# Design review: a nanobody against an Anabaena VapC toxin

The target is a VapC family toxin from a type II toxin-antitoxin system of an unclassified Anabaena. Its site is a largely helical surface with a hydrophobic patch bordered by polar and charged residues.

Target sequence: MKSEIIIDTSPLVAFIDKSDNFHEWTVEKWKNSRPPLFTCEAVIAESGFLLQNVHGGESAILSLLEAEVIKIPFNLSEEVTVIKQLMQQYQFPCL

Starting nanobody (VHH): QVQLVESGGGLVQPGRSLRLSCAASGYTGTPFYMAWYRQAPGKQRELVASILILGYTDYADSVKGRFTISRDNGKNTVYLQMNSLKPEDTAVYYCNVELSDYWGQGTQVTVSS

Computed backbone of the complex, before any changes:
Amino acid sequence: MKSEIIIDTSPLVAFIDKSDNFHEWTVEKWKNSRPPLFTCEAVIAESGFLLQNVHGGESAILSLLEAEVIKIPFNLSEEVTVIKQLMQQYQFPCL
Amino acid sequence: QVQLVESGGGLVQPGRSLRLSCAASGYTGTPFYMAWYRQAPGKQRELVASILILGYTDYADSVKGRFTISRDNGKNTVYLQMNSLKPEDTAVYYCNVELSDYWGQGTQVTVSS
């Protein structure tokens, strides 16, 4: 059964920043999830800001996007459920 | 359309080393998860080592300190450096990408005097 997973800034930062207290837990959870993990532009921007002093942090965000490990929904007709969940969890500017 | 081609196996004496390679062709993009599994005759396939896209690794207890997994994201290739080989390591080794149900032919590793 395919499950769409929505991620917030905290899990994204925890995945990338090895010094985060939840890093190992987050890595294990993501390993058992099936990409893509869905998010929005506001989360990406916030994560980039929080990771600016983490070595390779911004580059890691870009690598995850390029590999489609994380994804901002584009096709509204095929991703309506994910888009509705994002709208419910975040402010409308997230979409 | 994804094809997994394992290579590098062989017959070696205990204490020697082998390096396995697996090229994933037909895969678009860079896999999030790549792993090596092994299966000895009459046993279940078991995870040996895994590596995520940012380089995070995990190992079965039986191979920690002896085996090293690595990947080349530009080539969608995963490697397993196997040092200090033991007869218990004898198995067919398979790579896996994205935890899929697709498996290649594997590569035989035989550790024997």

Residues are numbered sequentially along each chain, not by an antibody scheme. Nothing here is measured: the structures are predictions, and each effect on binding is a computed judgment of the modelled interface.

At the start, binder F32 in CDR1 and L52, L54 and Y56 in CDR2 gather around target F15. Binder Y33 rests against target K31, which also forms a salt bridge with binder D58. Each round edits the parent sequence, meaning the best design so far.

## CDR2 and CDR3 around target F15 and K31

Round 1 tries Y56L. The tyrosine hydrogen bonds to the backbone of target F15 and lies against F15, K18, H23 and V27. The variant is predicted to bind far worse. It has no reliable modelled placement, but leucine plausibly lacks both the broad ring and the hydrogen bond donor that suit this spot.

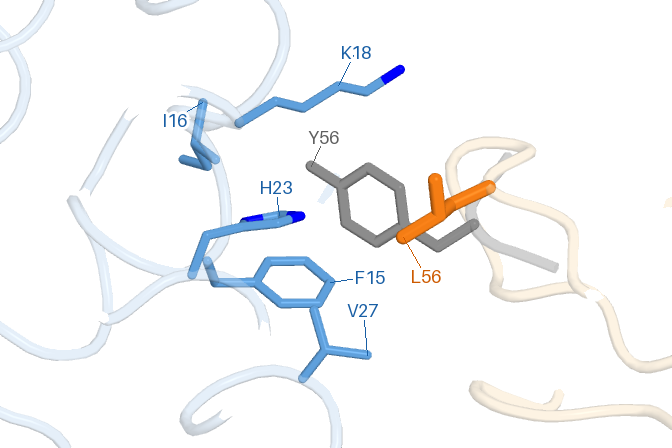
Y56L, with the old side chain in gray, the new one in orange, and target F15, I16, K18, H23 and V27 in blue. Each close-up shows one of several predicted models, with close polar atoms joined by dashes; the text goes by what most predictions agree on, which may be fewer bonds.

Round 2 combines S50W/L99N. Binder S50 only grazes target K31, while L99 in CDR3 grazes K31 and R34. Together the edits are expected to hurt badly, and the binding geometry becomes uncertain. A tryptophan may be too bulky for the serine's place, though neither edit is tested alone.

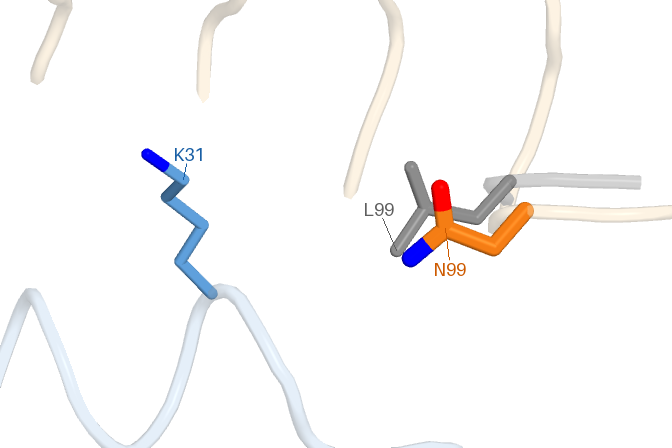
The L99N edit beside target K31.

Round 3 makes L52M/L99R. Binder L52 contacts target F15 and K31, and L99 is again just within reach of K31 and R34. This pair is predicted to bind better and becomes the parent sequence. M52 keeps the leucine's contacts and adds target W30, perhaps because its unbranched chain reaches farther. R99 lies along target K31 and hydrogen bonds to its backbone and to N32. Either edit, or both, could supply the gain.

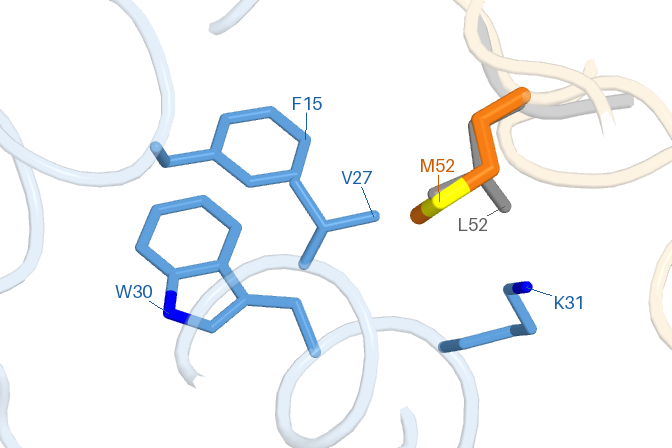
L52M among target F15, V27, W30 and K31.

Round 4 introduces I53K, where the isoleucine makes only light contact with target S63, L64, A67 and V69. The edit is expected to hurt a great deal. No dependable pose emerges; one reading is that a charge is costly beside this mostly nonpolar patch, however loosely the original residue sits.

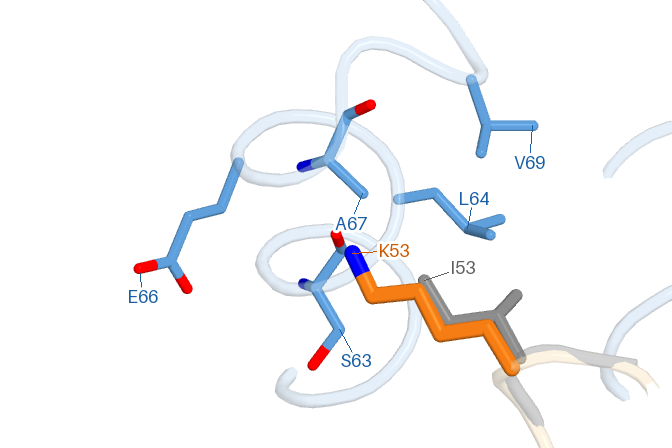
I53K, overlaid on the parent's pose, near target S63, L64, E66, A67 and V69.

Round 5 tests S50N/Y56P, replacing the serine that skims target K31 and the tyrosine that spans F15, K18, H23 and V27. Predicted binding is far worse, and the complex cannot be modelled with confidence. Proline removes the ring and hydroxyl and may distort CDR2, but a contribution from S50N cannot be excluded.

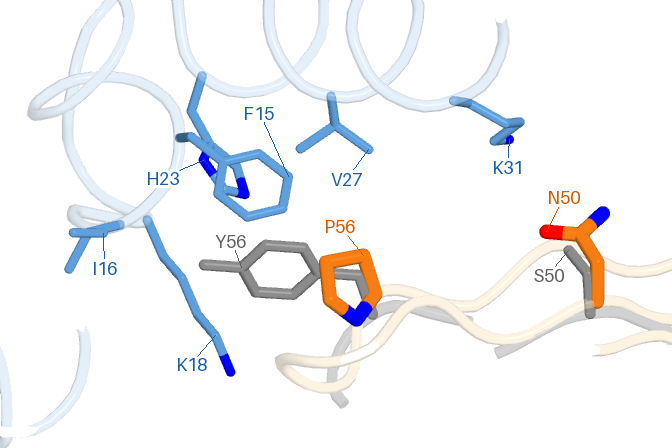
S50N/Y56P with target F15, I16, K18, H23, V27 and K31.

Round 6, Y56F, removes just the hydroxyl from the tyrosine that bonds to the backbone of target F15. This is expected to hurt. The ring still meets target F15, K18, H23 and V27, but the hydrogen bond is gone. The loss is smaller than with leucine, suggesting that the ring and the donor each contribute.

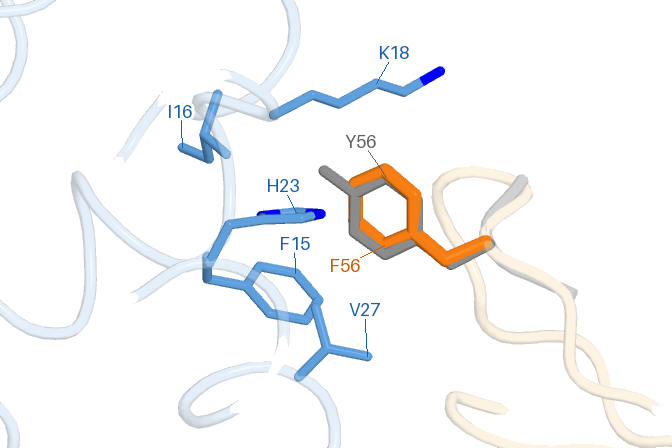
Y56F facing target F15, I16, K18, H23 and V27.

In round 7, M52A shortens the side chain lying against target F15, W30 and K31. The alanine variant is predicted to bind much worse and finds no convincing placement. A methyl group probably leaves a gap between these residues that methionine, and to a degree leucine, can fill.

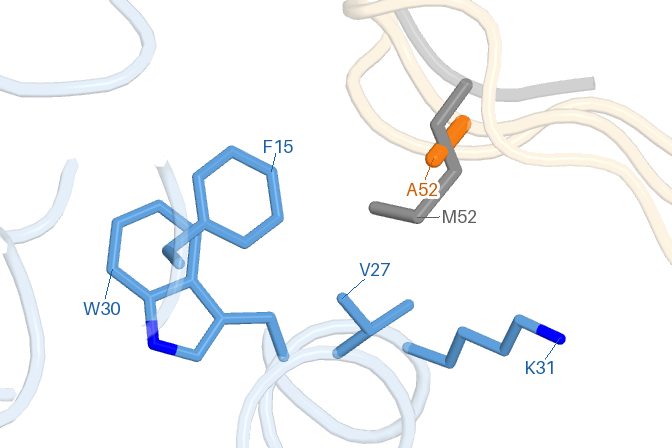
M52A beside target F15, V27, W30 and K31.

Round 8 makes R99G, removing the arginine that hydrogen bonds to target N32 and the backbone of K31. Binding is predicted to be worse. G99 merely brushes target R34, and both bonds are lost. This single edit supports a role for the arginine's long polar reach, although glycine may also loosen CDR3.

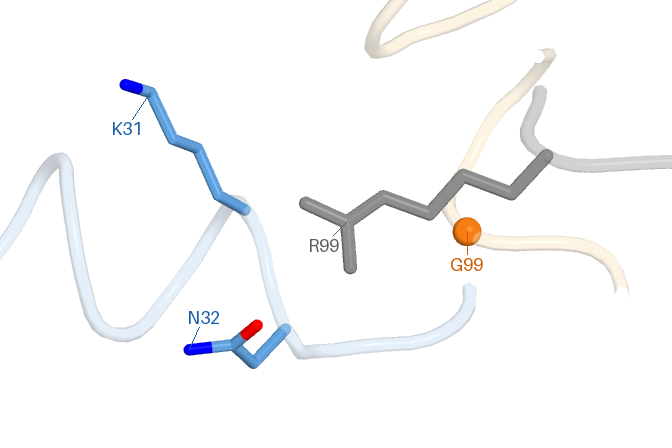
R99G next to target K31 and N32.

Round 9 tries Y56W at the tyrosine that covers target F15, K18, H23 and V27. Predicted binding is about the same, so the parent sequence keeps Y56. Tryptophan preserves those contacts and the bond to the F15 backbone, and also reaches target I16. Its ring NH can presumably stand in for the hydroxyl. A preference for an aromatic donor fits every variant tried here.

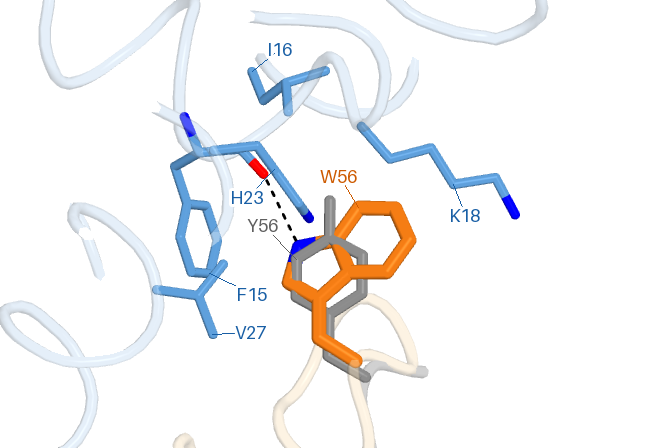
Y56W among target F15, I16, K18, H23 and V27.

Round 10 tests L54V, where the leucine nestles against target F15, A60 and L64. The edit is expected to hurt severely, and no trustworthy pose remains. Valine is still hydrophobic, but it is shorter and branches next to the backbone, so it may fail to reach into this patch.

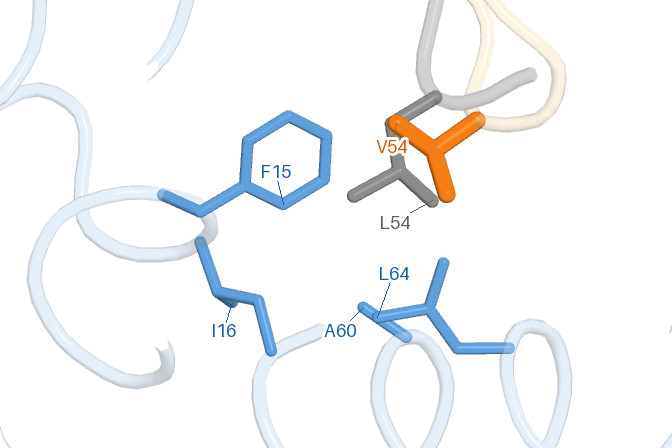
L54V with target F15, I16, A60 and L64.

## CDR1 and CDR2 along target A60 to V69

Round 11 makes F32L. In the parent sequence, this CDR1 phenylalanine contacts target W30, P35 and V69. The variant is predicted to bind far better, and L32 is carried forward. Leucine touches the same residues, and the gains appear nearby: binder T30 now meets target A67 and forms a backbone-to-backbone hydrogen bond with it, while binder I53 settles against target F15. The smaller side chain probably lets the loops sit closer to the target.

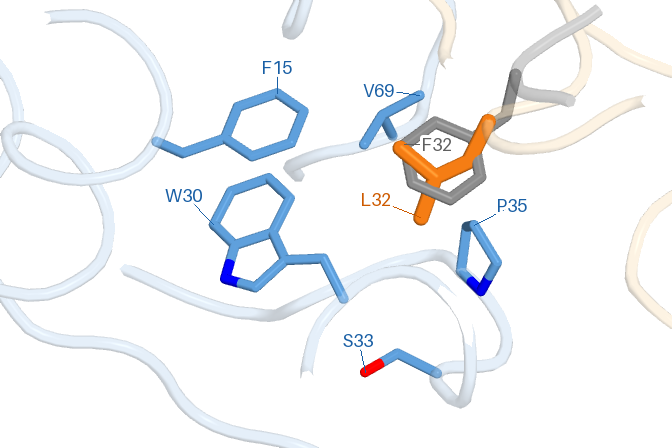
F32L amid target F15, W30, S33, P35 and V69.

In round 12, L54G deletes a side chain that now contacts target I16 as well as F15, A60 and L64. Much worse binding is predicted, with no credible placement to inspect. Taken with the valine result, this suggests that the patch needs a hydrophobic group of leucine's reach.

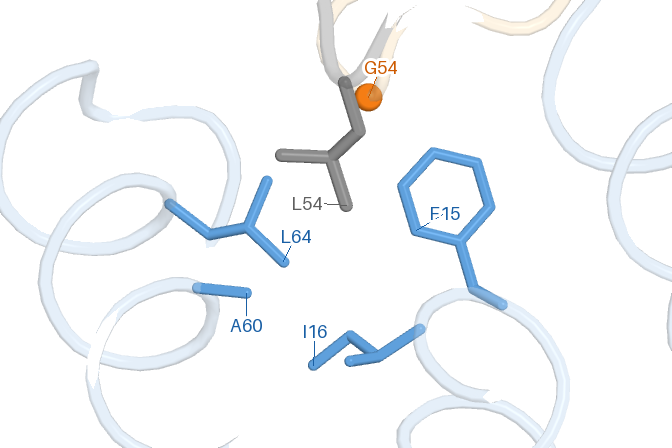
L54G, superimposed on the parent's pose, with target F15, I16, A60 and L64.

Round 13 tries T30V. The threonine rests on target A67, and their backbones share a hydrogen bond. The edit is expected neither to help nor to hurt, and T30 stays. Valine keeps both interactions, as is reasonable for a residue of similar shape when the bond belongs to the main chain. The hydroxyl appears dispensable.

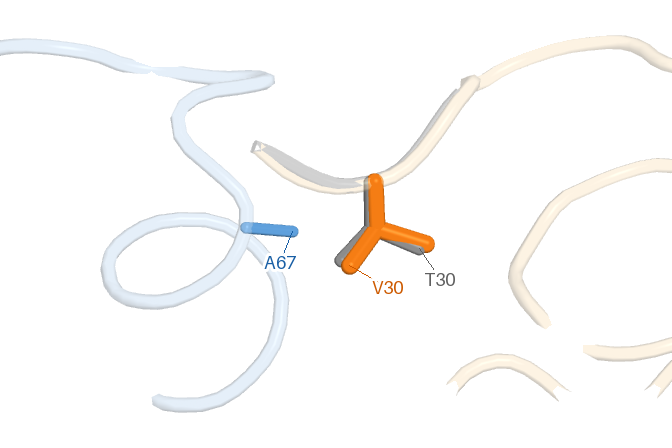
T30V beside target A67.

## CDR3 and CDR1 at the target's loops

Round 14 introduces S100W in CDR3, where the serine has only glancing contact with target R34. This is expected to help, and W100 joins the parent sequence. The tryptophan itself only skims target N32 and R34, so its own contacts do not explain the gain. Binder D101, however, now lies against R34 and forms a salt bridge with it. The bulky neighbor may favor a loop shape that brings these charges together.

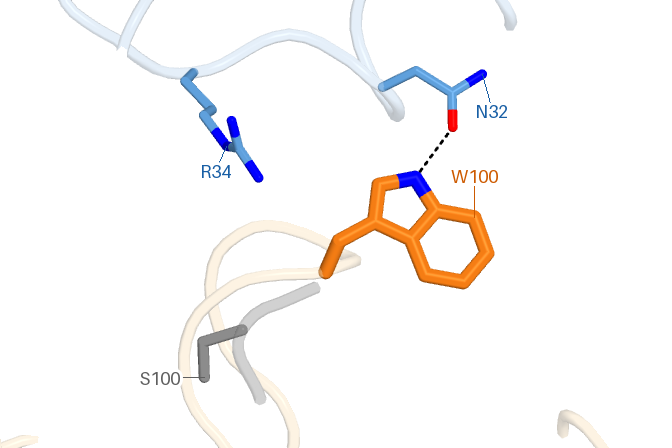
S100W near target N32 and R34.

Round 15 tests L32Y at the leucine seated against target W30, P35 and V69. The tyrosine version is predicted to bind far worse. It keeps those contacts and adds a hydrogen bond to the W30 backbone, while binder W100 gains contact with target R34. Yet binder T30 loses its contact and bond with target A67, and binder I53 leaves target F15. These are the interactions that arrived with F32L, so an aromatic ring here seems to prop the loops away from the surface.

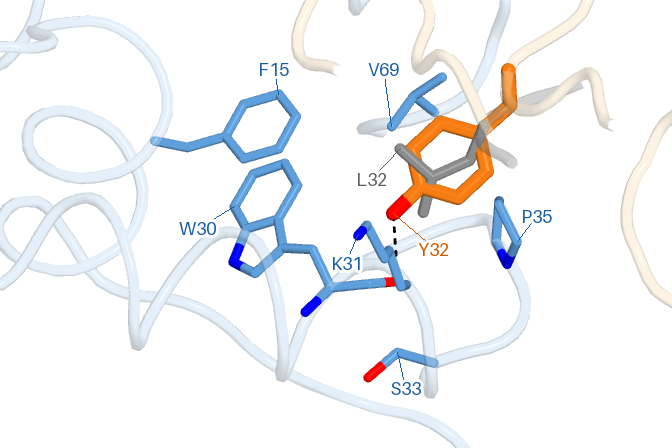
L32Y with target F15, W30, K31, S33, P35 and V69.

Round 16 combines G29Y/M52L. Binder G29 just reaches target A67, while M52 contacts target F15, W30 and K31. The pair is expected to hurt greatly. Y29 meets target A67 and E68 and hydrogen bonds to E68, and binder D58 is no longer close to the like charge of target E28. Against that, L52 misses target W30, binder T30 loses its backbone bond to A67, and binder I53 loses F15. A displaced CDR1, poorer filling at position 52, or both may be responsible.

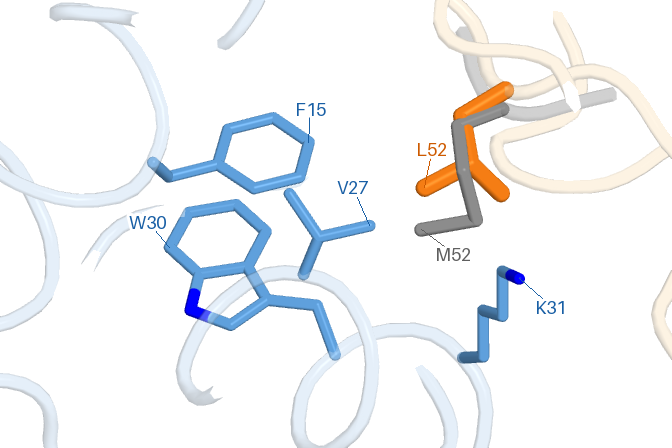
The M52L edit among target F15, V27, W30 and K31.

Round 17 makes G29R/R99Q. The glycine sits at the edge of target A67, and the arginine lies along target K31 and bonds to N32. The variant is predicted to bind worse. R29 contacts target E68, but Q99 only brushes K31 and N32, binder D101 loses its close packing with target R34, and the bond from binder T30 to target A67 disappears. Both variants that replace G29 lose that bond, hinting that glycine permits the necessary loop shape, though neither isolates the edit.

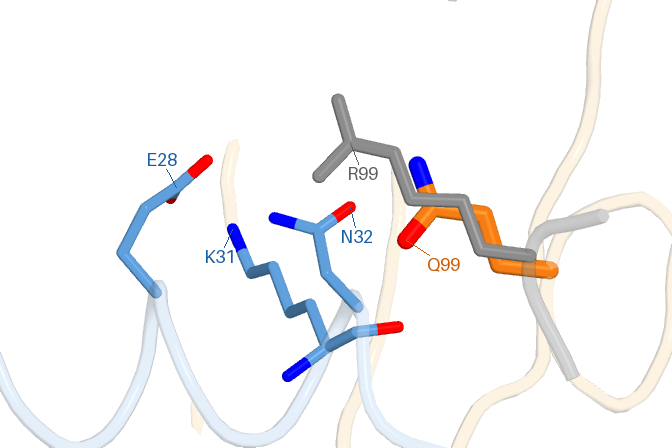
The R99Q edit beside target E28, K31 and N32.

## The whole interface

The best design overall carries F32L/L52M/L99R/S100W. It is predicted to bind far better than the starting nanobody, and its interface is modelled with confidence.

Final sequence: QVQLVESGGGLVQPGRSLRLSCAASGYTGTPLYMAWYRQAPGKQRELVASIMILGYTDYADSVKGRFTISRDNGKNTVYLQMNSLKPEDTAVYYCNVERWDYWGQGTQVTVSS

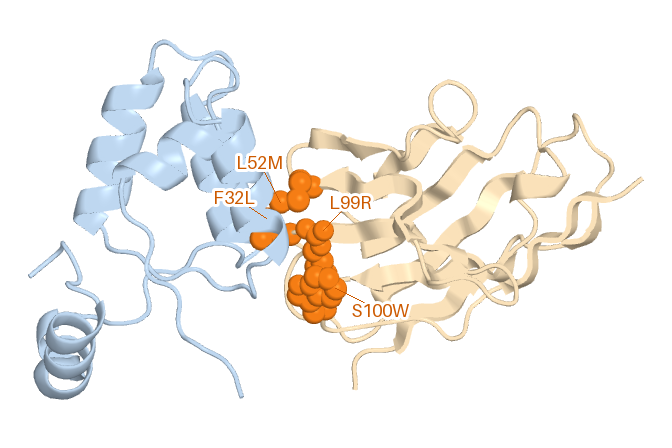
The final complex, with the target in pale blue, the binder in pale orange, and side chains that differ from the start as orange spheres.

The predictions favor a hydrophobic CDR2 fitted around target F15. Binder position 56 does best with an aromatic ring that can donate a hydrogen bond to the target backbone, either tyrosine or tryptophan. Position 54 favors leucine's reach toward target A60 and L64, position 52 a long nonpolar chain such as methionine, and position 53 isoleucine over a charged lysine.

In CDR1, they favor leucine at position 32 and a backbone able to bond to target A67, with threonine or valine at 30 and, tentatively, glycine at 29. In CDR3, they favor arginine at 99 facing target K31 and N32, and tryptophan at 100, which accompanies the salt bridge between binder D101 and target R34.

The changes to avoid are short side chains at binder positions 52 and 54, lysine at 53, loss of the ring or donor at 56, and phenylalanine or tyrosine at 32. In these models, a new local hydrogen bond does not make up for disturbing the fit of the neighboring loops.